Designing an antibody Fv against a Thermoplasmata nucleotidyltransferase

The starting design is an antibody Fv, with heavy (HC) and light (LC) variable domains, modelled against a nucleotidyltransferase from Thermoplasmata archaeon HGW-Thermoplasmata-1.

Target sequence: MDTHALIKIKEFKKELEDANVDPDRVVFFGSRTTDNYRDDSDIDLLVVSKKFRGVNVLKRGVMLYKHWNLDYPVDFICLTPEEFNERKNRFSIVSEALVAGVVV

Starting design: VH: EVQLQESGPSLVKPSQTLSLTCSVTGVSITNNRWNWIRKFPGNKFEYMGYIEDEESTDYNPSLKSRISFTRDTSKNQFYLKLNSVTTEDTATYYCAIIKRFIWGAGTTVTVSS VL: DVVMTQSPVSLPVSLGDQASISCRSSQSLLNIYGILYLHWFLQKPGQSPKLLIYKALVRTSGVPDRFSGSGSGTDFTFKISRVEAEDLGVYFCFQDLNGFATFGGGTKLEIK

Predicted structure:
Amino acid sequence: MDTHALIKIKEFKKELEDANVDPDRVVFFGSRTTDNYRDDSDIDLLVVSKKFRGVNVLKRGVMLYKHWNLDYPVDFICLTPEEFNERKNRFSIVSEALVAGVVV
Amino acid sequence: EVQLQESGPSLVKPSQTLSLTCSVTGVSITNNRWNWIRKFPGNKFEYMGYIEDEESTDYNPSLKSRISFTRDTSKNQFYLKLNSVTTEDTATYYCAIIKRFIWGAGTTVTVSS
Amino acid sequence: DVVMTQSPVSLPVSLGDQASISCRSSQSLLNIYGILYLHWFLQKPGQSPKLLIYKALVRTSGVPDRFSGSGSGTDFTFKISRVEAEDLGVYFCFQDLNGFATFGGGTKLEIK
């Protein structure tokens, strides 16, 4: 587990809350949540917010990058609550993130 | 601060082996994907491949028959060896961490008789 | 593998003009999660590459807002809204969707 990243992700979630992105859920997942990761591995985040309703899927991540202050690469999977609920109950990256990831 | 620096010969004769060193400071080489990239005259970049460790390497298929990467963790260095060079291998060679966009300054190698 | 086609090769502009650079890929650079793996960098003579735009749309920290990126799938555009003298150099797109990077042929920005 990359504990430095987890600390920064908690700060990031707080900044999103303060900026009215209103994240219902932030899930840290992927290789950095395991014991075997590279220093250049991506940080993978699932972000769920009602503020993504009506926002083109490509533009959702753009809303978040300005709040990202860590030098490492990050991938945002940005879902509405409806999209999240639909995907969490079947084989998907969402269900895998919920099983293996860390809710922030 | 992470810094990378390439070193090696500036002139190599055709049919010889080009050997380059990337010296790394600010981070241990044991936990990264280390890339070699070259830029030809005319601004064409070519990704050459990567090494993570001795069991985790991958080479550009166009170079696979003539290229190898190694590393020395005690010196915090990794290496490129390119066999049987021709004038078409004349380029500026870079080492890099692509995912963090950290590059060395590059070293220019001319292959000429 | 993914072929990157960049145009124009040379872009002469006057100071204060807009500059626009196109990059096309032979395969979609959009992954299944909606993430774009297309990036833009500048290389000035004698310097290391400097990342300007990543994930097609996002300015790197410290990059002025006159630089922007747009596009999706296979077609991408990089723009400078008002060219300044410090913008001289060669601009490149590249992709890293599968960790195997490929690069555009470059666009030389020339101040006329």

Numbering is sequential along each chain, and residues marked neither HC nor LC belong to the target. The HC loops meet a target loop carrying Arg38, Asp39 and Asp40. The LC covers a helical face formed by Leu58, Val62 and Tyr65, and a strand bearing Asp75 and Ile77. All structures and binding outcomes here are predictions from modelled complexes, not measurements. Each round alters the parent, meaning the best design so far.

1. LC Gly34, in CDR-L1, only grazes target Leu58. Does Gly34Asn make a better or a worse predicted binder? A better one, and it becomes the parent. The asparagine rests against helical Val57, while HC Asn31 gains a hydrogen bond to the Tyr37 backbone and LC Leu36 loosens from Leu58. A side chain probably gives this loop a foothold that glycine cannot.

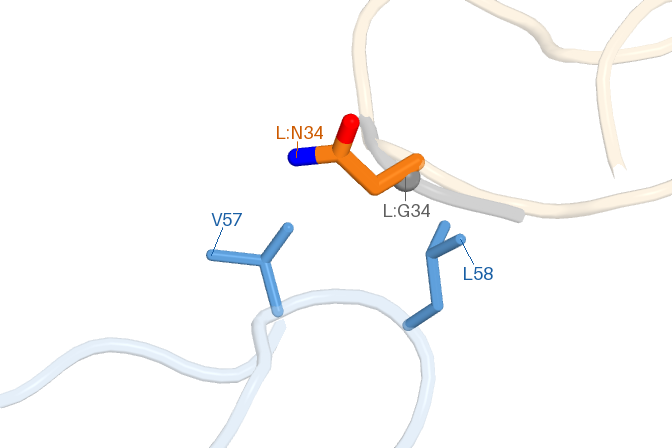
LC Gly34Asn beside target Val57 and Leu58, with the old residue gray, the new one orange and target residues blue. These views use one predicted model apiece and draw its polar contacts as dashes; the text follows the consensus of the predictions, so the two can differ.

2. LC Tyr33, in the same loop, lies against target Ile77 and Ile93. Does Tyr33Lys weaken the modelled interaction? No, it tightens, and the lysine is kept. It retains those contacts and forms salt bridges with Asp44 and Asp75, although some HC contacts lapse. Lysine likely suits this spot because its hydrocarbon stem can cover the isoleucines while its charged tip reaches the acids.

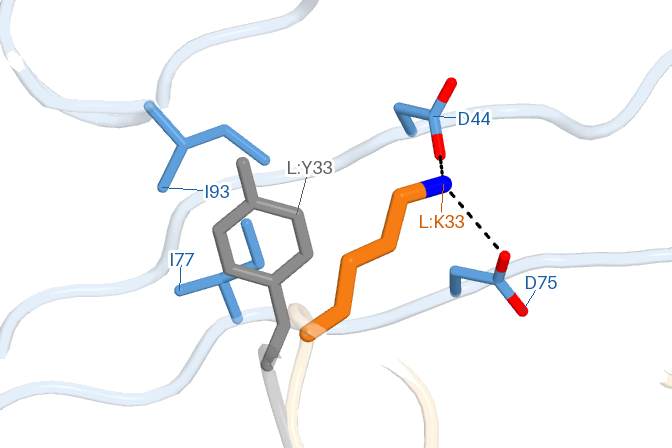
LC Tyr33Lys with target Asp44, Asp75, Ile77 and Ile93.

3. LC Val58, in CDR-L2, sits against target Tyr65. Is Val58Leu predicted to bind better, worse or the same? Worse, so valine stays. Leucine touches Val62 as well as Tyr65, so the contacts do not explain the decline. The shorter side chain may simply fit this helix more comfortably.

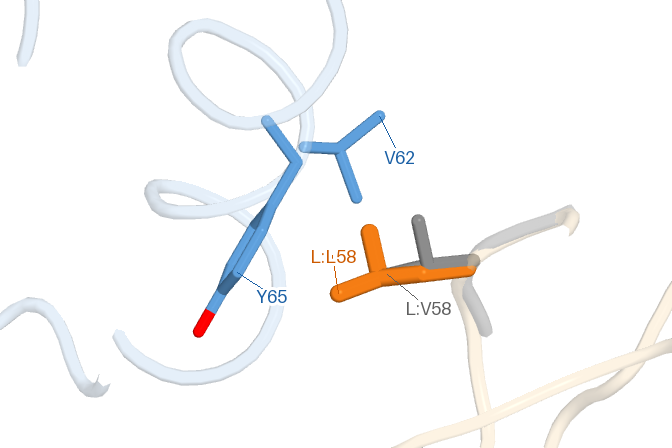
LC Val58Leu with target Val62 and Tyr65.

4. LC Asn34 rests on target Val57. Is the Asn34Met variant expected to bind more tightly than the parent? No, predicted binding is essentially unchanged, and asparagine remains. Methionine reaches both Val57 and Leu58. The position seems to benefit from having a side chain, with no further reward for a longer, greasier one.

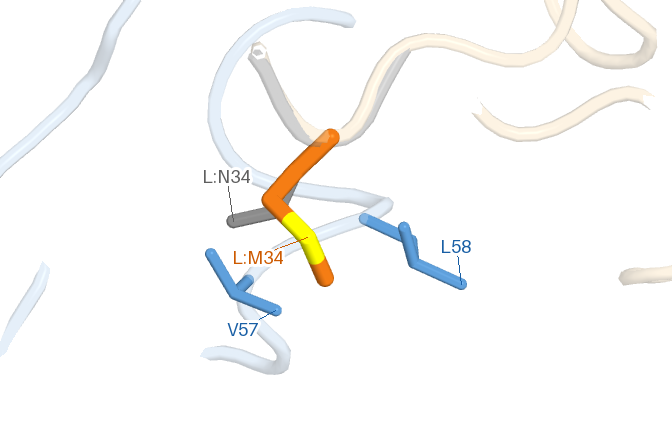
LC Asn34Met with target Val57 and Leu58.

5. HC Asn31, in CDR-H1, leans on target Arg38 and shares a backbone hydrogen bond with Asp39. Would you expect Asn31Leu to give a better or a worse binder? The prediction is worse, and the parent stands. The backbone bond survives, but the Arg38 contact goes. A hydrophobic side chain is probably a poor match for this highly charged loop.

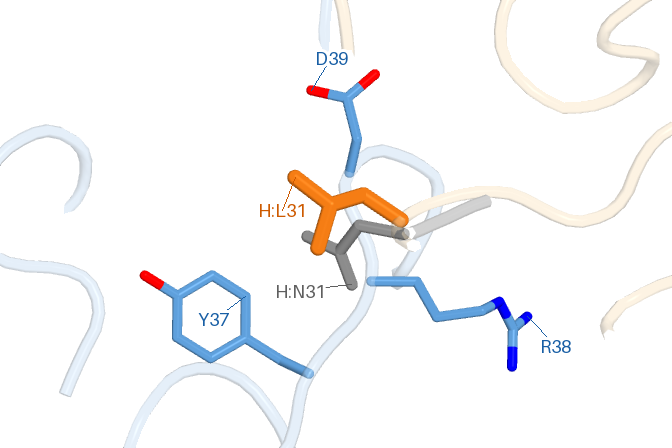
HC Asn31Leu with target Tyr37, Arg38 and Asp39.

6. HC Lys99, in CDR-H3, brushes target Asp40 and Pro73, LC Leu36 brushes Leu58, and LC Val58 contacts Tyr65. Do HC Lys99Glu, LC Leu36Met and LC Val58Lys together weaken the predicted interaction? Yes, greatly, and none is kept. The variant has no reliable modelled placement. Glutamate near an acidic loop could be repelled, but no single substitution can be blamed.

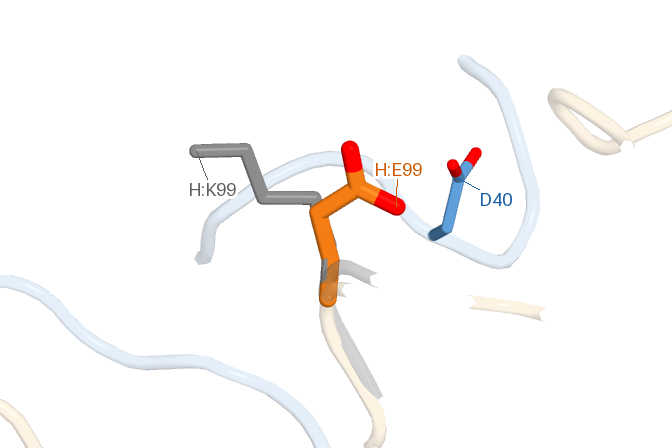
HC Lys99Glu near target Asp40, with the variant overlaid on the parent's pose.

7. HC Arg33, in CDR-H1, sits close to target Arg38, another positive charge. Is predicted binding better, worse or the same with Arg33Tyr? Far worse, so arginine stays. Tyrosine lies against Arg38, but HC Asn31 and HC Glu52 lose hold of that residue, and the HC Glu52 salt bridge breaks. The ring may disrupt an arrangement worth more than relief from charge repulsion.

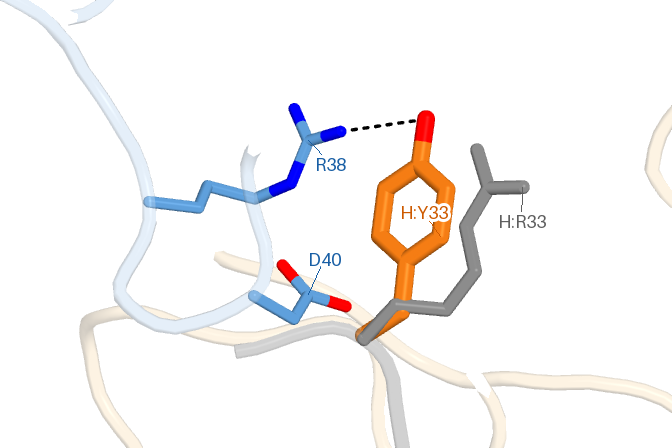
HC Arg33Tyr with target Arg38 and Asp40.

8. HC Arg33 still neighbours target Arg38, LC Asn34 touches Val57, and LC Leu36 skims Leu58. Does combining HC Arg33Leu, LC Asn34Gly and LC Leu36Phe tighten modelled binding? No, it is far weaker, and the set is dropped. No dependable binding arrangement emerges. The variant undoes round 1 and removes the arginine examined in round 7, so either could contribute, as could the phenylalanine.

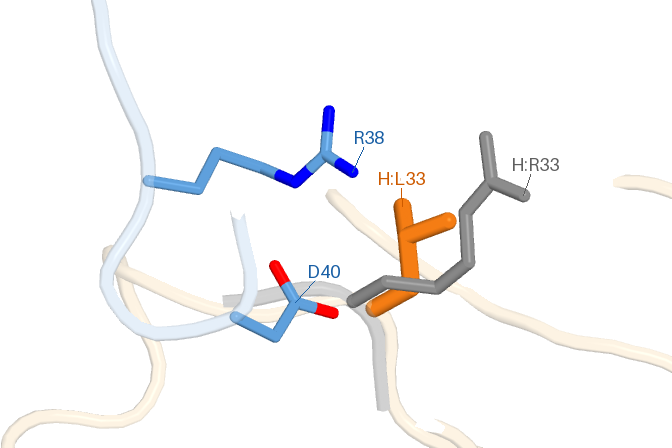
HC Arg33Leu with target Arg38 and Asp40.

9. HC Asp53, in CDR-H2, has no lasting target contact. HC Arg100, in CDR-H3, forms salt bridges with Asp39 and Asp71 and touches Asp40, while LC Tyr37, in CDR-L1, hydrogen-bonds to Asp75. Do HC Asp53Asn, HC Arg100Lys and LC Tyr37Arg make a better or a worse predicted binder? A better one, and all three carry forward. LC Arg37 forms a salt bridge with Asp75. HC Lys100 gives up the arginine's bridges, instead bonding to the Asp39 backbone and touching Asp40 and Pro73, while HC Asn53 stays out of contact. Elsewhere, HC Lys99 pairs with Asp42 and LC Leu57 meets Lys59, but LC Asn34 leaves Val57 and HC Asn31 leaves Arg38. A more positive surface plausibly suits this acidic site, though the credit cannot be divided.

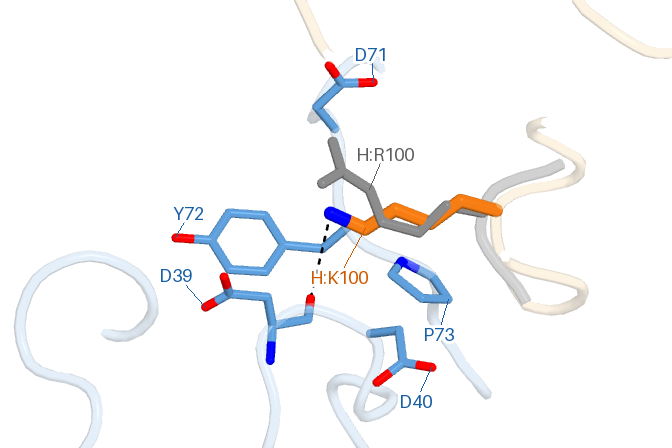
HC Arg100Lys with target Asp39, Asp40, Asp71, Tyr72 and Pro73.

10. HC Ile97, in CDR-H3, presses against target Asp40. Does Ile97Ser weaken the computed interaction? No, it is essentially unaffected, and the parent keeps isoleucine. Serine makes no stable contact, and HC Lys100 and LC Lys55 lose some packing, while HC Asn31 gains contacts with Arg38 and Asp39. The isoleucine's contact appears dispensable, perhaps because these shifts offset one another.

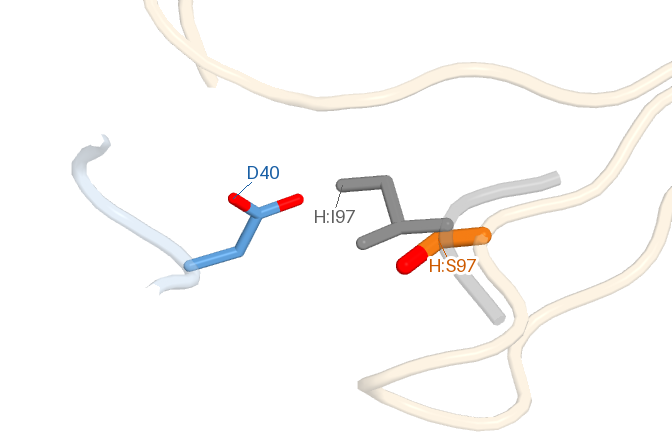
HC Ile97Ser with target Asp40.

11. HC Asn31 shares its backbone bond with target Asp39, HC Asn32 touches Asp40 and bonds to its backbone, and LC Asn31, in CDR-L1, has no regular contact. With HC Asn31Ser, HC Asn32Ile and LC Asn31Asp, is predicted binding better, worse or the same? Better, and this becomes the parent. HC Ser31 keeps the backbone bond and nestles against Asp39, HC Ile32 trades its hydrogen bond for packing across Asp39 and Asp40, and LC Asp31 remains out of contact. HC Lys99 settles against Asp42 as HC Lys100 leaves Asp40. A closer fit to the loop may help, but this round isolates no substitution.

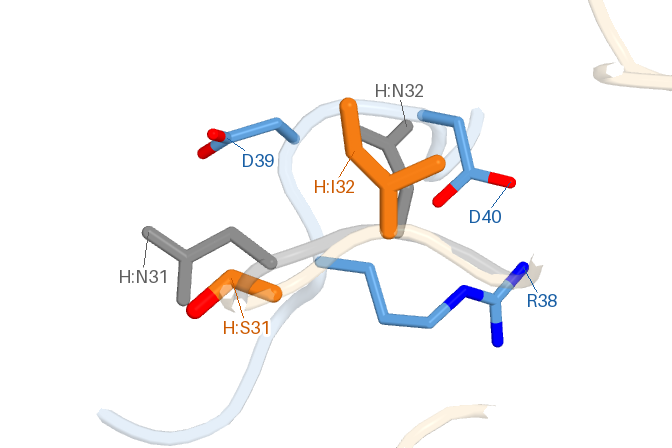
HC Asn32Ile and HC Asn31Ser with target Arg38, Asp39 and Asp40.

12. HC Lys99 now lies against target Asp42 and forms a salt bridge with it. Is Lys99Tyr predicted to bind more tightly? No, more weakly, so lysine stays. Tyrosine contacts Asp40 and Pro73 instead, the bridge from HC Glu52 to Arg38 breaks, and HC Ile97 and HC Lys100 lose packing. Ring contacts apparently cannot replace the charge pairing here.

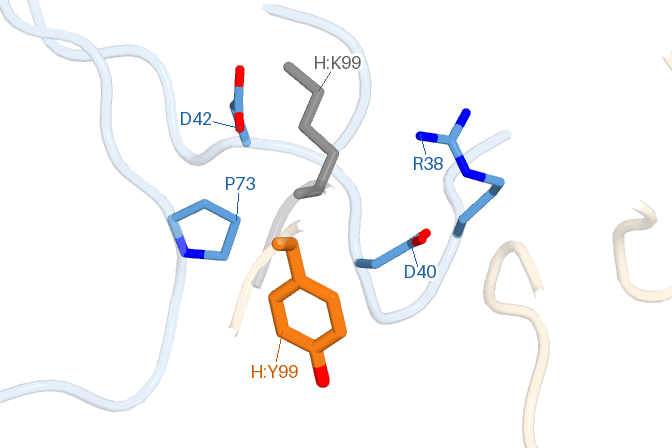
HC Lys99Tyr with target Arg38, Asp40, Asp42 and Pro73.

13. HC Ser31 touches target Asp39 and bonds to it backbone to backbone. Does Ser31Asn give a better or a worse predicted binder? Neither, it stays comparable, and serine is retained. Asparagine adds hydrogen bonds to Asp39 and the Tyr37 backbone, and touches Arg38. Either small polar residue seems to serve, suggesting that the gain in round 11 came from one or both of the other substitutions.

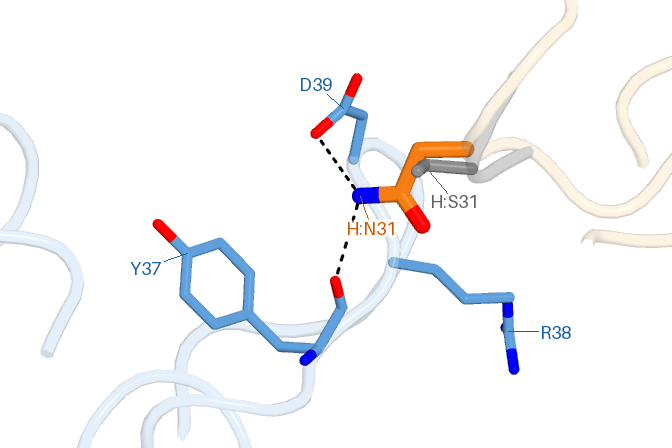
HC Ser31Asn with target Tyr37, Arg38 and Asp39.

14. HC Ser31 contacts target Asp39, and LC Lys33 bridges Asp44 and Asp75 beside Ile77. LC Lys55, in CDR-L2, pairs with Asp75 and hydrogen-bonds to Tyr65 and the Val74 backbone. Do HC Ser31Gly, LC Lys33Leu and LC Lys55Tyr weaken the modelled interaction? Yes, severely, and the parent is unchanged. The variant finds no convincing position on the target. Losing the lysines around Asp75 is a likely cause, though the glycine may share the blame.

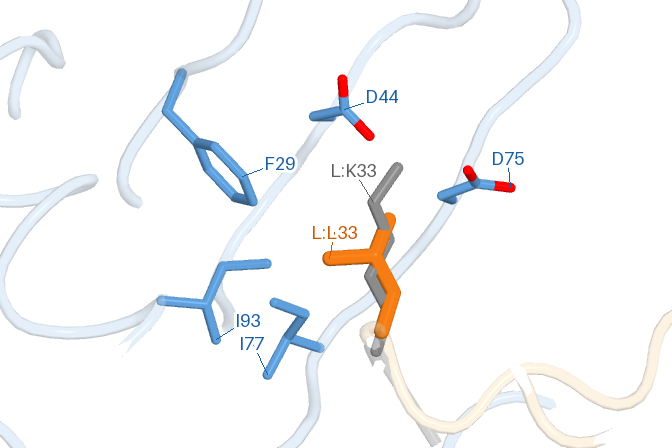
LC Lys33Leu with target Phe29, Asp44, Asp75, Ile77 and Ile93, with the variant overlaid on the parent's pose.

15. HC Arg33 lies against target Arg38, and its backbone bonds to Asp40. Is Arg33Phe predicted to be better, worse or the same? Far worse, and arginine stays. Phenylalanine keeps these contacts, and LC Asn34 regains Val57, but HC Ile97 and HC Lys99 lose packing. As with tyrosine, the bridge from HC Glu52 to Arg38 disappears, suggesting that a ring here unsettles its neighbours.

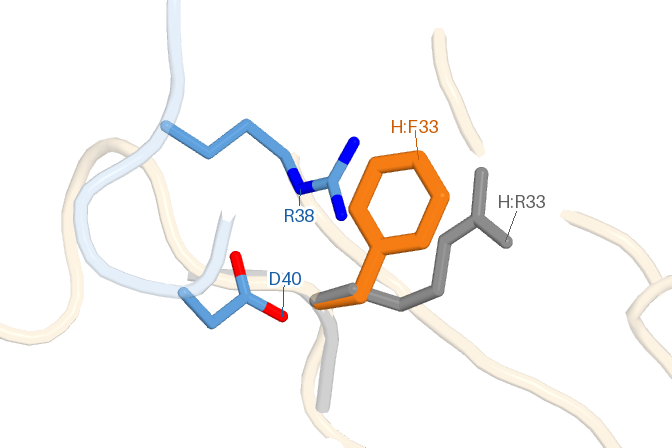
HC Arg33Phe with target Arg38 and Asp40.

The best design is the one from round 11, with a confidently modelled interface and far better predicted binding than the start. It carries HC Asn31Ser, Asn32Ile, Asp53Asn and Arg100Lys, with LC Asn31Asp, Tyr33Lys, Gly34Asn and Tyr37Arg.

Final design: VH: EVQLQESGPSLVKPSQTLSLTCSVTGVSITSIRWNWIRKFPGNKFEYMGYIENEESTDYNPSLKSRISFTRDTSKNQFYLKLNSVTTEDTATYYCAIIKKFIWGAGTTVTVSS VL: DVVMTQSPVSLPVSLGDQASISCRSSQSLLDIKNILRLHWFLQKPGQSPKLLIYKALVRTSGVPDRFSGSGSGTDFTFKISRVEAEDLGVYFCFQDLNGFATFGGGTKLEIK

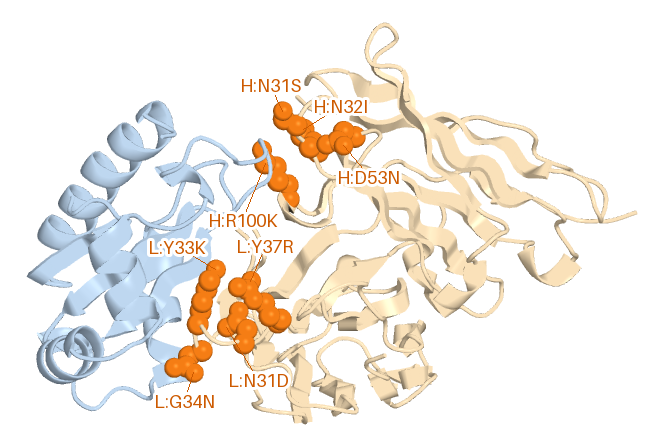
The whole final complex, with the target pale blue, the binder pale orange and side chains that differ from the start as orange spheres.

Above all, the predictions favor long, positive side chains facing the target's aspartates. LC Lys33 reaches Asp44 and Asp75, LC Arg37 and LC Lys55 also meet Asp75, and HC Lys99 pairs with Asp42. Single substitutions support the lysines at LC 33 and HC 99, while the others were changed only in groups.

At the target's Arg38 loop, the predictions favor keeping HC Arg33 beside the HC Glu52 salt bridge, with serine or asparagine at HC 31. HC Ile32 fits, though it was never tested alone, and HC 97 tolerates serine. On the helical face, they favor valine at LC 58 and a side chain rather than glycine at LC 34.

They argue against aromatic rings at HC 33 or HC 99, leucine at HC 31 or LC 58, and stripping positive charge from around Asp75. Extra contacts alone do not promise better predicted binding, especially when a neighbouring salt bridge is lost.